# Designing a nanobody against a Campylobacter ankyrin domain protein

The target is an ankyrin domain protein from Campylobacter, possibly a single domain of the full protein. Its site is a largely helical surface where threonine, leucine and tyrosine side chains lie among charged ones.

Target sequence: MRKILVIGAVFTLLFAGCGAKNRTIRNAIKDNNTTVLDERITPENINRYVAKGMTPLMFAIRNGANLDTIKDLVSKGADVNQANRKLHDPIYYSVIYDRLDVLKYLVSVGATSKISLQHLKDIAGKKGFLDVQTYLETLKF

Starting nanobody (VHH): QLQLVESGGGLVQAGGSMRLSCAASRNVDFAFMGWHRQAPGKQRELVAKIVDGEADYADSVKGRFTISRDNTKNTVYLQMNSLKVEDTAVYYCAAIDSSTAQVYWGQGTQVTVSS

The two are predicted to dock like this:
Amino acid sequence: MRKILVIGAVFTLLFAGCGAKNRTIRNAIKDNNTTVLDERITPENINRYVAKGMTPLMFAIRNGANLDTIKDLVSKGADVNQANRKLHDPIYYSVIYDRLDVLKYLVSVGATSKISLQHLKDIAGKKGFLDVQTYLETLKF
Amino acid sequence: QLQLVESGGGLVQAGGSMRLSCAASRNVDFAFMGWHRQAPGKQRELVAKIVDGEADYADSVKGRFTISRDNTKNTVYLQMNSLKVEDTAVYYCAAIDSSTAQVYWGQGTQVTVSS
Repeated sequence: MRKILVIGAVFTLLFAGCGAKNRTIRNAIKDNNTTVLDERITPENINRYVAKGMTPLMFAIRNGANLDTIKDLVSKGADVNQANRKLHDPIYYSVIYDRLDVLKYLVSVGATSKISLQHLKDIAGKKGFLDVQTYLETLKF
Repeated sequence: QLQLVESGGGLVQAGGSMRLSCAASRNVDFAFMGWHRQAPGKQRELVAKIVDGEADYADSVKGRFTISRDNTKNTVYLQMNSLKVEDTAVYYCAAIDSSTAQVYWGQGTQVTVSS
């Protein structure tokens, strides 16, 4: 009983600390502040969720981070192929948020997607993302 | 700046044929050359493409349309046979420069197929 309660208290403190660190990481990404990312990103957290089902890399793509910030996260060990429970991966996020610059970069570093190439093309077409849609026609996953 | 100029559109009766042309203003190496179309009230869709020298087609046009390229004229063609009313759309040429991955679009040419 006492040990379980102590473990529970430590777990609660770790969650509170993770929440504050996650907010700092999210804000640094939104601000393209690679100095703070250098301080806060570790091998242990680079591929953990910082927001609802989003790694730092997914969050950066969704929130319009510049390409230099995207490259910085990848240089720190961001997994370009990691998918969340909805099978959404960095390629998917680059397509759904109309980020041709990020999509080209991810492909250049060997990224693939759990979402079929045809489904990605269909999504880009429905959203009217014509350049992304056309670029996807050059790919072979 | 690279420009794509479509030509050859117009009015044609169902069952007829038409050939579209798309001329590039400069001789560059293209990773993609192709045709999209947009019917009234619909999304723009891929019709035909050439990637790595291989032609590919949307299912709705396969066997009726042929894409070809004349590298000496920097021009891609779309031969459209057995035309249907459903083929009525604005047709857009698109290309991707191999070296920059820049995407270029033509202004579009109207194709109208009457019954």

Every structure and outcome here is a computational prediction, and none comes from an assay. Residues are numbered sequentially along each chain, without an antibody numbering scheme.

At the start, the binder's F32, L46 and I96 rest on the target's T134, E137 and T138 patch, while its R44, V103 and W105 cover the target's L130 and D131. Each design is compared with the parent sequence, meaning the best one so far.

## I96V

What happens when I96V shortens a side chain in the binder's CDR3? The design ranks better and becomes the parent sequence. Isoleucine rests on the target's T134, whereas valine also meets Y135 and T138, and the binder's A31 gains contact with T138. Losing a methyl group may let the loops settle closer to the helix.

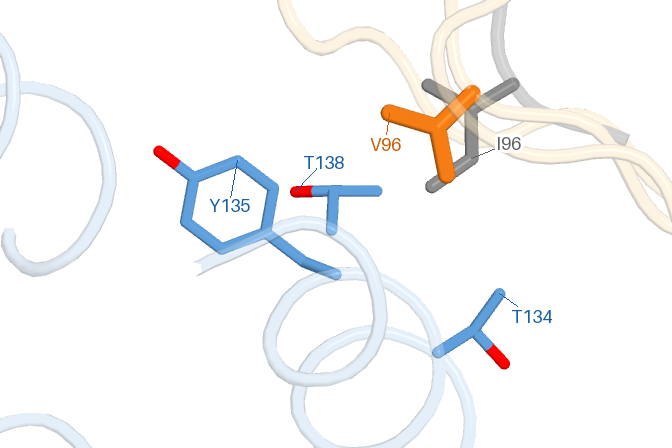
I96V, with the old side chain in gray, the new one in orange and target residues T134, Y135 and T138 in blue. These views use one predicted model apiece and draw its polar contacts as dashes; a bond that most other predictions lack is treated as absent in the text.

## A31V/V51L

How does A31V/V51L fare, with larger hydrophobic residues in CDR1 and CDR2? It ranks about the same, so neither swap is kept. Valine 31 only grazes the target's T138, where alanine sat snugly, while position 51 goes from brushing E137 to leaning on T138. The binder's K49 and V96 lose their packing against E137 and T134, respectively. Gains and losses may cancel.

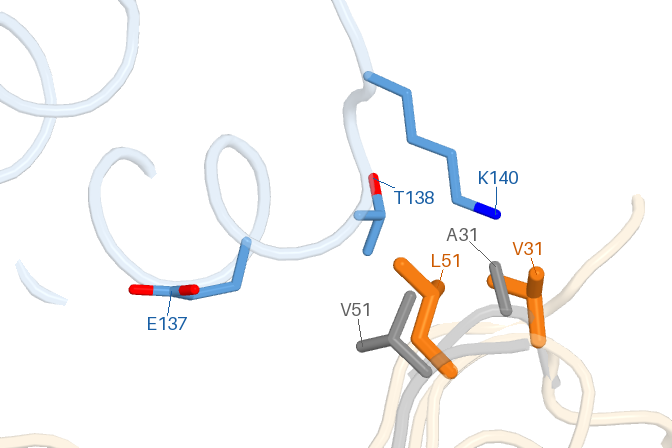
A31V/V51L beside target residues E137, T138 and K140.

## K49Y/A101W

What if K49Y/A101W brings aromatic rings into CDR2 and CDR3? This design ranks far worse. In the parent sequence, K49 forms a salt bridge with the target's E137, despite the like charge of K121 nearby, and A101 lies against the target's K104 and Y135. The variant cannot be placed reliably. The lost charge pair, the tryptophan's bulk or both could be responsible.

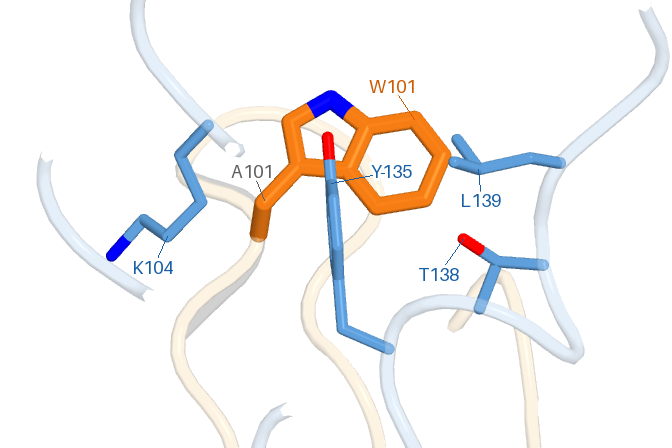
A101W laid onto the earlier design's pose, with target residues K104, Y135, T138 and L139.

## V51D

What does a negative charge in CDR2 do, as in V51D? The result ranks far worse. Valine sits at the edge of contact with the target's E137, and the aspartate variant has no dependable binding geometry. Repulsion between the two acidic side chains is a plausible cause.

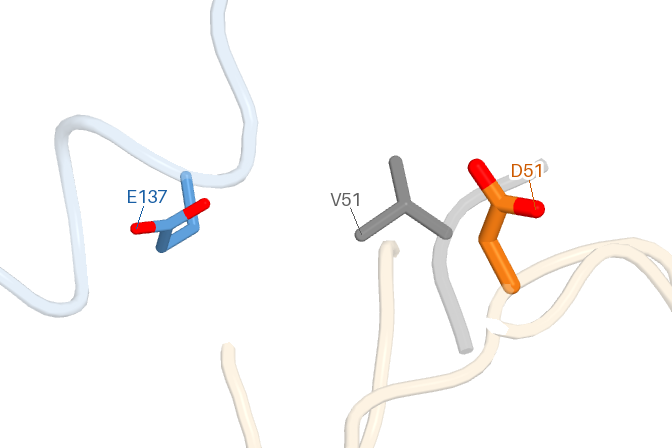
V51D overlaid on the earlier design's pose, near target residue E137.

## F30I/A101L

Where does F30I/A101L land, with aliphatic swaps in CDR1 and CDR3? It ranks far worse, and its placement is uncertain. The binder's F30 has no consistent target contact, though it might support its own loop. A101 already meets the target's K104 and Y135, so leucine may crowd them. The two effects cannot be separated here.

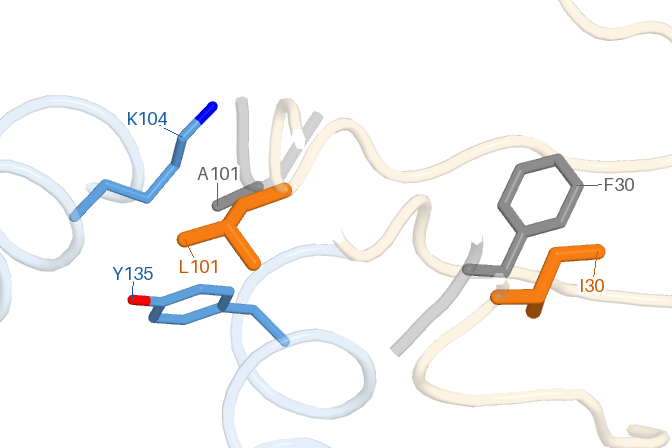
F30I/A101L with target residues K104 and Y135.

## F32H

How does exchanging one CDR1 ring for another, F32H, turn out? The swap ranks far worse. Phenylalanine spreads across the target's T134, E137 and T138, but no convincing complex emerges with histidine. A smaller, more polar ring probably covers the threonine methyl groups and the glutamate's carbon chain less well.

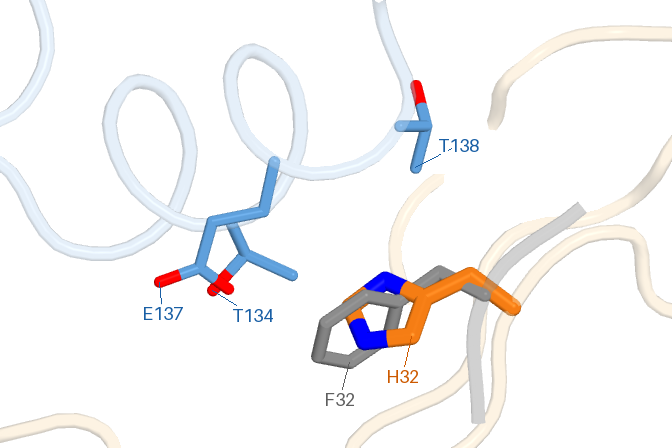
F32H with target residues T134, E137 and T138.

## F32A/V96Y

What if F32A/V96Y removes a ring from CDR1 and adds one to CDR3? The pair ranks far worse and leaves the binder's position unresolved. In the parent sequence, F32 and V96 together cover the target's T134, Y135, E137 and T138. Alanine may leave a hollow, and tyrosine may overfill the space that valine occupies.

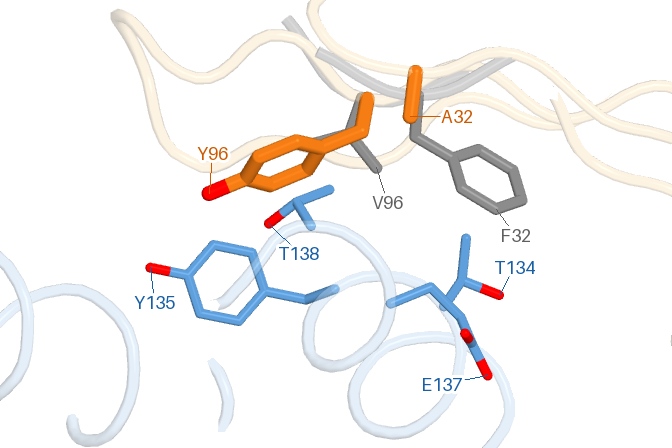
F32A/V96Y laid onto the earlier design's pose, with target residues T134, Y135, E137 and T138.

## A101G

What follows when A101G strips a methyl group from CDR3? The design ranks far better, and the swap joins I96V in the parent sequence. Alanine presses on the target's K104 and Y135, while glycine only skims them. Contacts alone do not explain the gain. Glycine may relieve crowding or permit a backbone shape that is difficult for other residues.

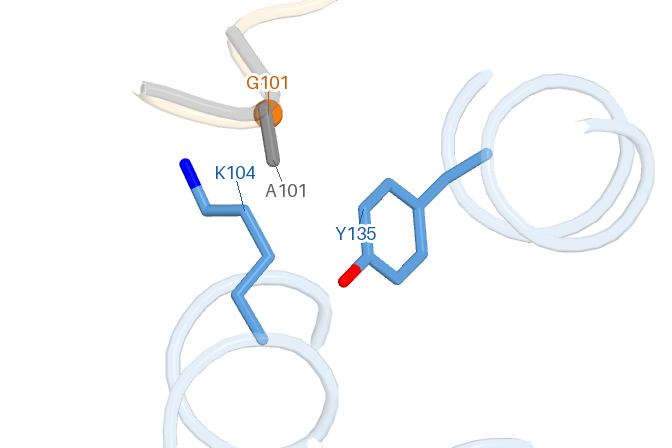
A101G beside target residues K104 and Y135.

## V103N

How does V103N, a polar swap of similar size in CDR3, compare? It ranks far worse. Valine nestles against the target's D131 and T134, whereas the asparagine variant yields no trustworthy arrangement. An amide is costly to bury unless it finds hydrogen-bond partners, which it may lack here.

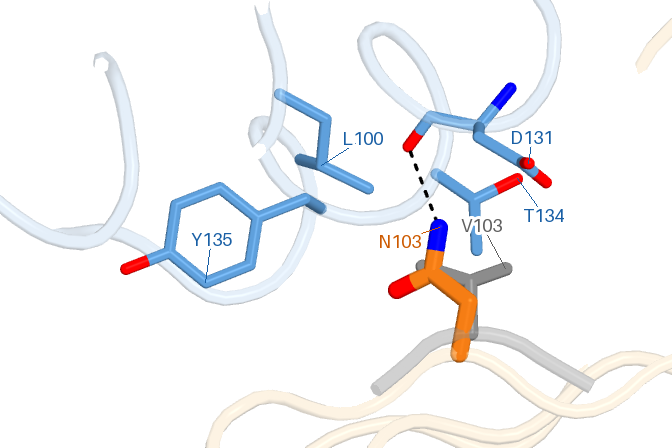
V103N among target residues L100, D131, T134 and Y135.

## V103G

And if V103G removes that side chain altogether? This ranks far worse than the parent sequence, with no clear docking position. Glycine has nothing to replace valine's contact with the target's D131 and T134, and it may loosen the loop as well.

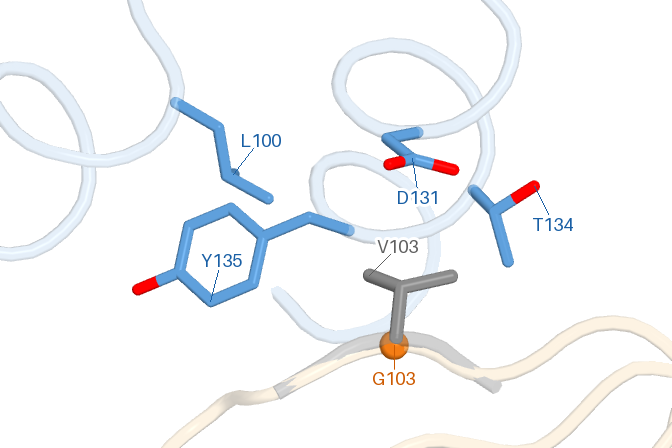
V103G overlaid on the earlier design's pose, with target residues L100, D131, T134 and Y135.

## V103Y

What comes of placing a large ring there with V103Y? The design ranks far worse. Its contacts cannot be assigned with confidence, but tyrosine is probably too large for the spot where valine meets the target's D131 and T134.

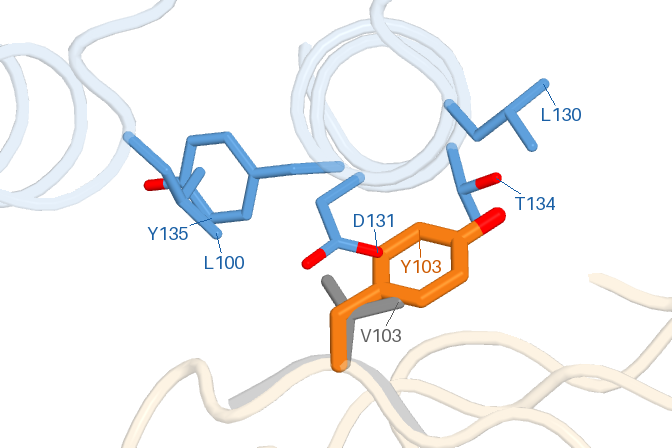
V103Y laid onto the earlier design's pose, with target residues L100, L130, D131, T134 and Y135.

## A94V

What is the effect of A94V, at the base of CDR3? It ranks far worse. Alanine hardly reaches the target's T134, and valine makes firm contact. Elsewhere, the binder's F32 gains contact with T138 while its L46 loses E137. The added bulk may shift the interface, so a new local contact need not help the whole design.

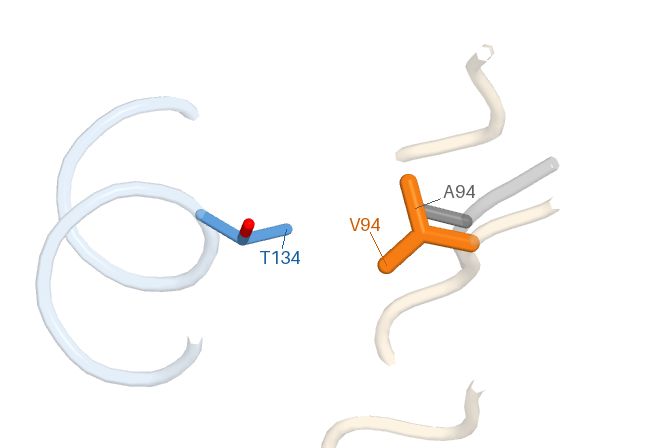
A94V next to target residue T134.

## A31K/Q102D

How does A31K/Q102D do, with a positive charge in CDR1 and a negative one in CDR3? It ranks better, and both swaps are carried forward. Lysine 31 keeps alanine's contact with the target's T138. Glutamine 102 only brushes the target's K104, but aspartate forms a salt bridge with it. Meanwhile, the binder's D52 loses its bridge to K140. The new charge pair is a plausible contributor, although neither swap is tested alone.

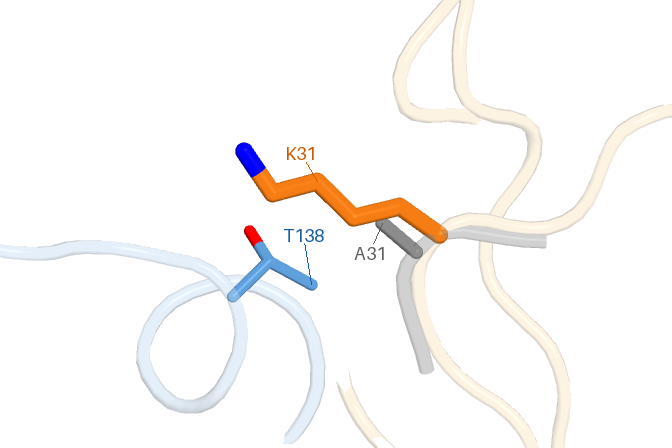
A31K next to target residue T138.

## F32Y/G101W

What happens when F32Y/G101W adds a hydroxyl to CDR1 and an indole to CDR3? The combination ranks far worse. Tyrosine keeps phenylalanine's contacts with the target's T134 and E137 and adds T138. Tryptophan lies against the target's K104, Y135 and T138, where glycine made only glancing contact with the site. However, the binder's L46 loses E137 and its V96 loses T134, suggesting that one or both larger residues displace their neighbors.

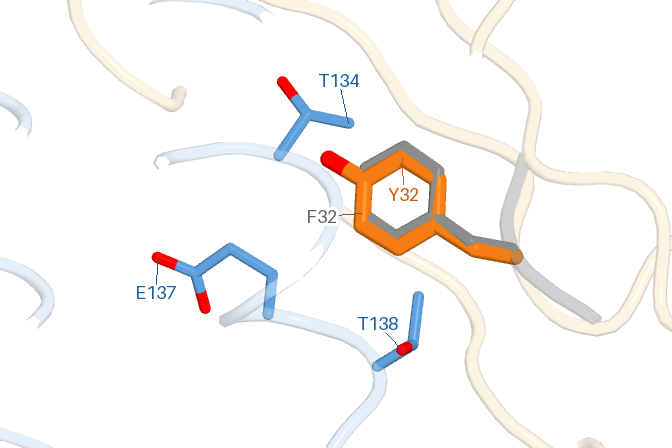
F32Y with target residues T134, E137 and T138.

## G101A

What if G101A returns alanine to CDR3 in the current parent sequence? The design ranks worse. Glycine lightly touches the target's L100, K104 and Y135. Alanine sits more firmly on K104 and Y135, but the binder's V96 loses contact with T134. Even a methyl group may hold the loop away from the helix.

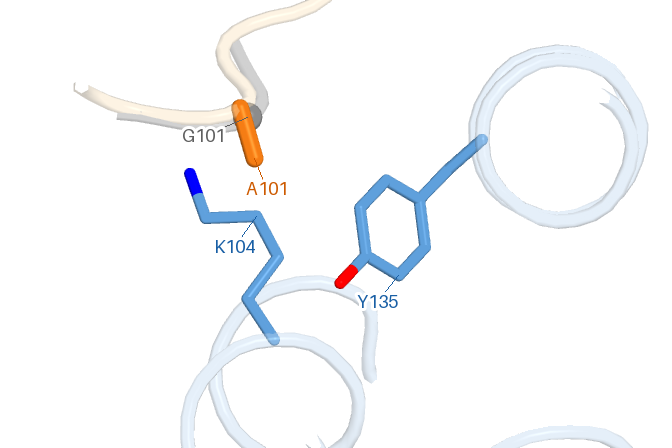
G101A beside target residues K104 and Y135.

## G101I

Where does a branched side chain at that position, G101I, leave the design? It ranks far worse. Like alanine, isoleucine bears on the target's K104 and Y135, and the binder's V96 again parts from T134. The larger penalty fits the idea that this part of the loop has little room.

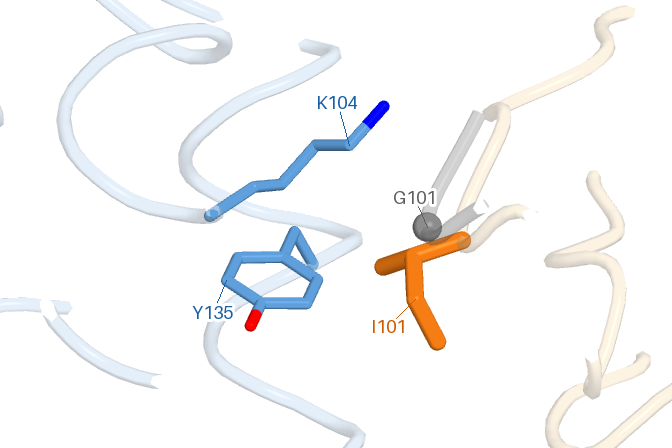
G101I beside target residues K104 and Y135.

## V103F

How does V103F fare, with a purely hydrophobic ring in CDR3? It ranks far worse, and valine's fit against the target's D131 and T134 gives way to an ill-defined complex. Since phenylalanine and tyrosine fare alike, size or shape is a likelier problem than tyrosine's hydroxyl.

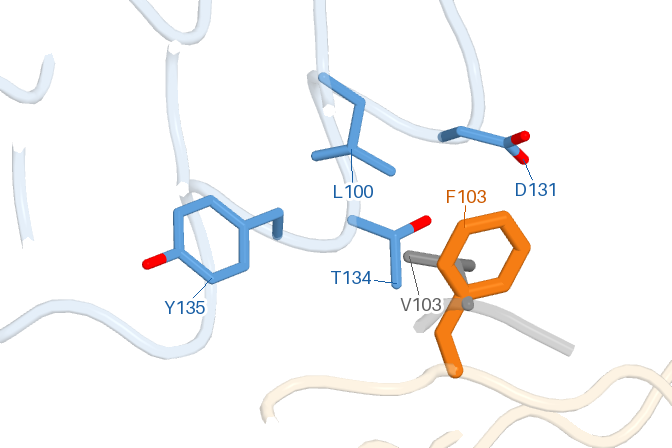
V103F among target residues L100, D131, T134 and Y135.

## V51D in the updated parent sequence

What does V51D do now that the binder carries K31, G101 and D102? It again ranks far worse. This time the complex can be modelled, and aspartate, like valine, just grazes the target's E137 and T138. The contacts do not explain the drop, but repulsion from E137 would not require close packing.

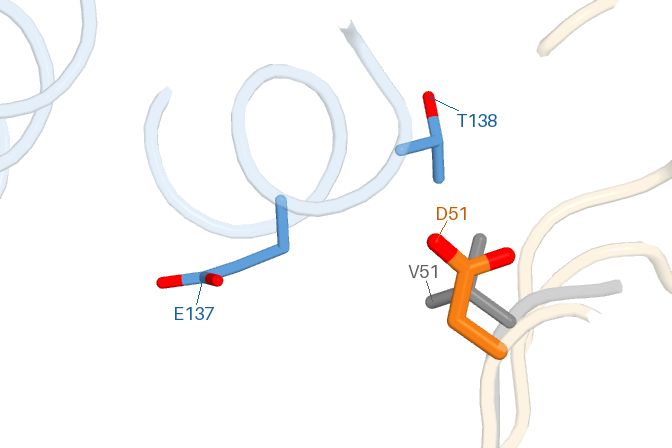
V51D near target residues E137 and T138.

## The resulting design and what the target favors

The best design carries A31K/I96V/A101G/Q102D. It ranks far better than the start, and its interface is predicted with confidence.

Final sequence: QLQLVESGGGLVQAGGSMRLSCAASRNVDFKFMGWHRQAPGKQRELVAKIVDGEADYADSVKGRFTISRDNTKNTVYLQMNSLKVEDTAVYYCAAVDSSTGDVYWGQGTQVTVSS

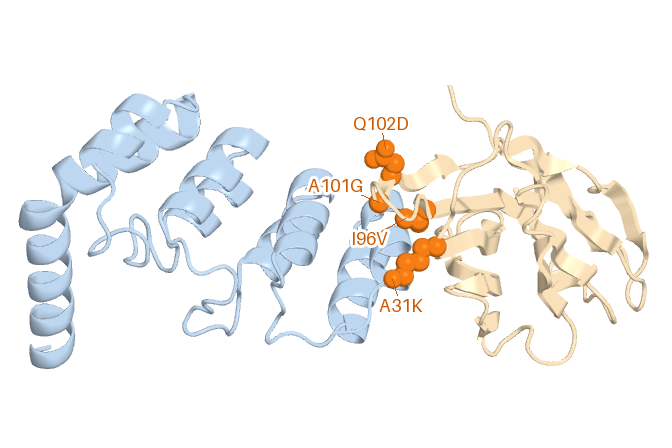
The whole final complex, with the target in pale blue, the binder in pale orange and the side chains that differ from the start as orange spheres.

The predictions favor a closely fitted hydrophobic center: binder F32 on the target's T134 and E137, V96 on T134 and T138, and V103 on D131 and T134. They also favor small residues nearby, with alanine at binder position 94 and glycine at 101.

Around that center, the modelled binder pairs K49 with the target's E137 and D102 with K104. Its T100 backbone also hydrogen-bonds to K104, and its K31 rests on T138. The framework contacts are never varied: binder R44 and W105 lie on the target's L130, L46 lies on E137, W105 hydrogen-bonds to D131, and Q43 to the backbone of K126.

In the binder, the predictions argue against aspartate at 51, histidine at 32, added bulk at 94 or 101, and asparagine, glycine or a large ring at 103. They favor side chains sized to the available space and charges that complement the target, even where a larger residue would touch more of it.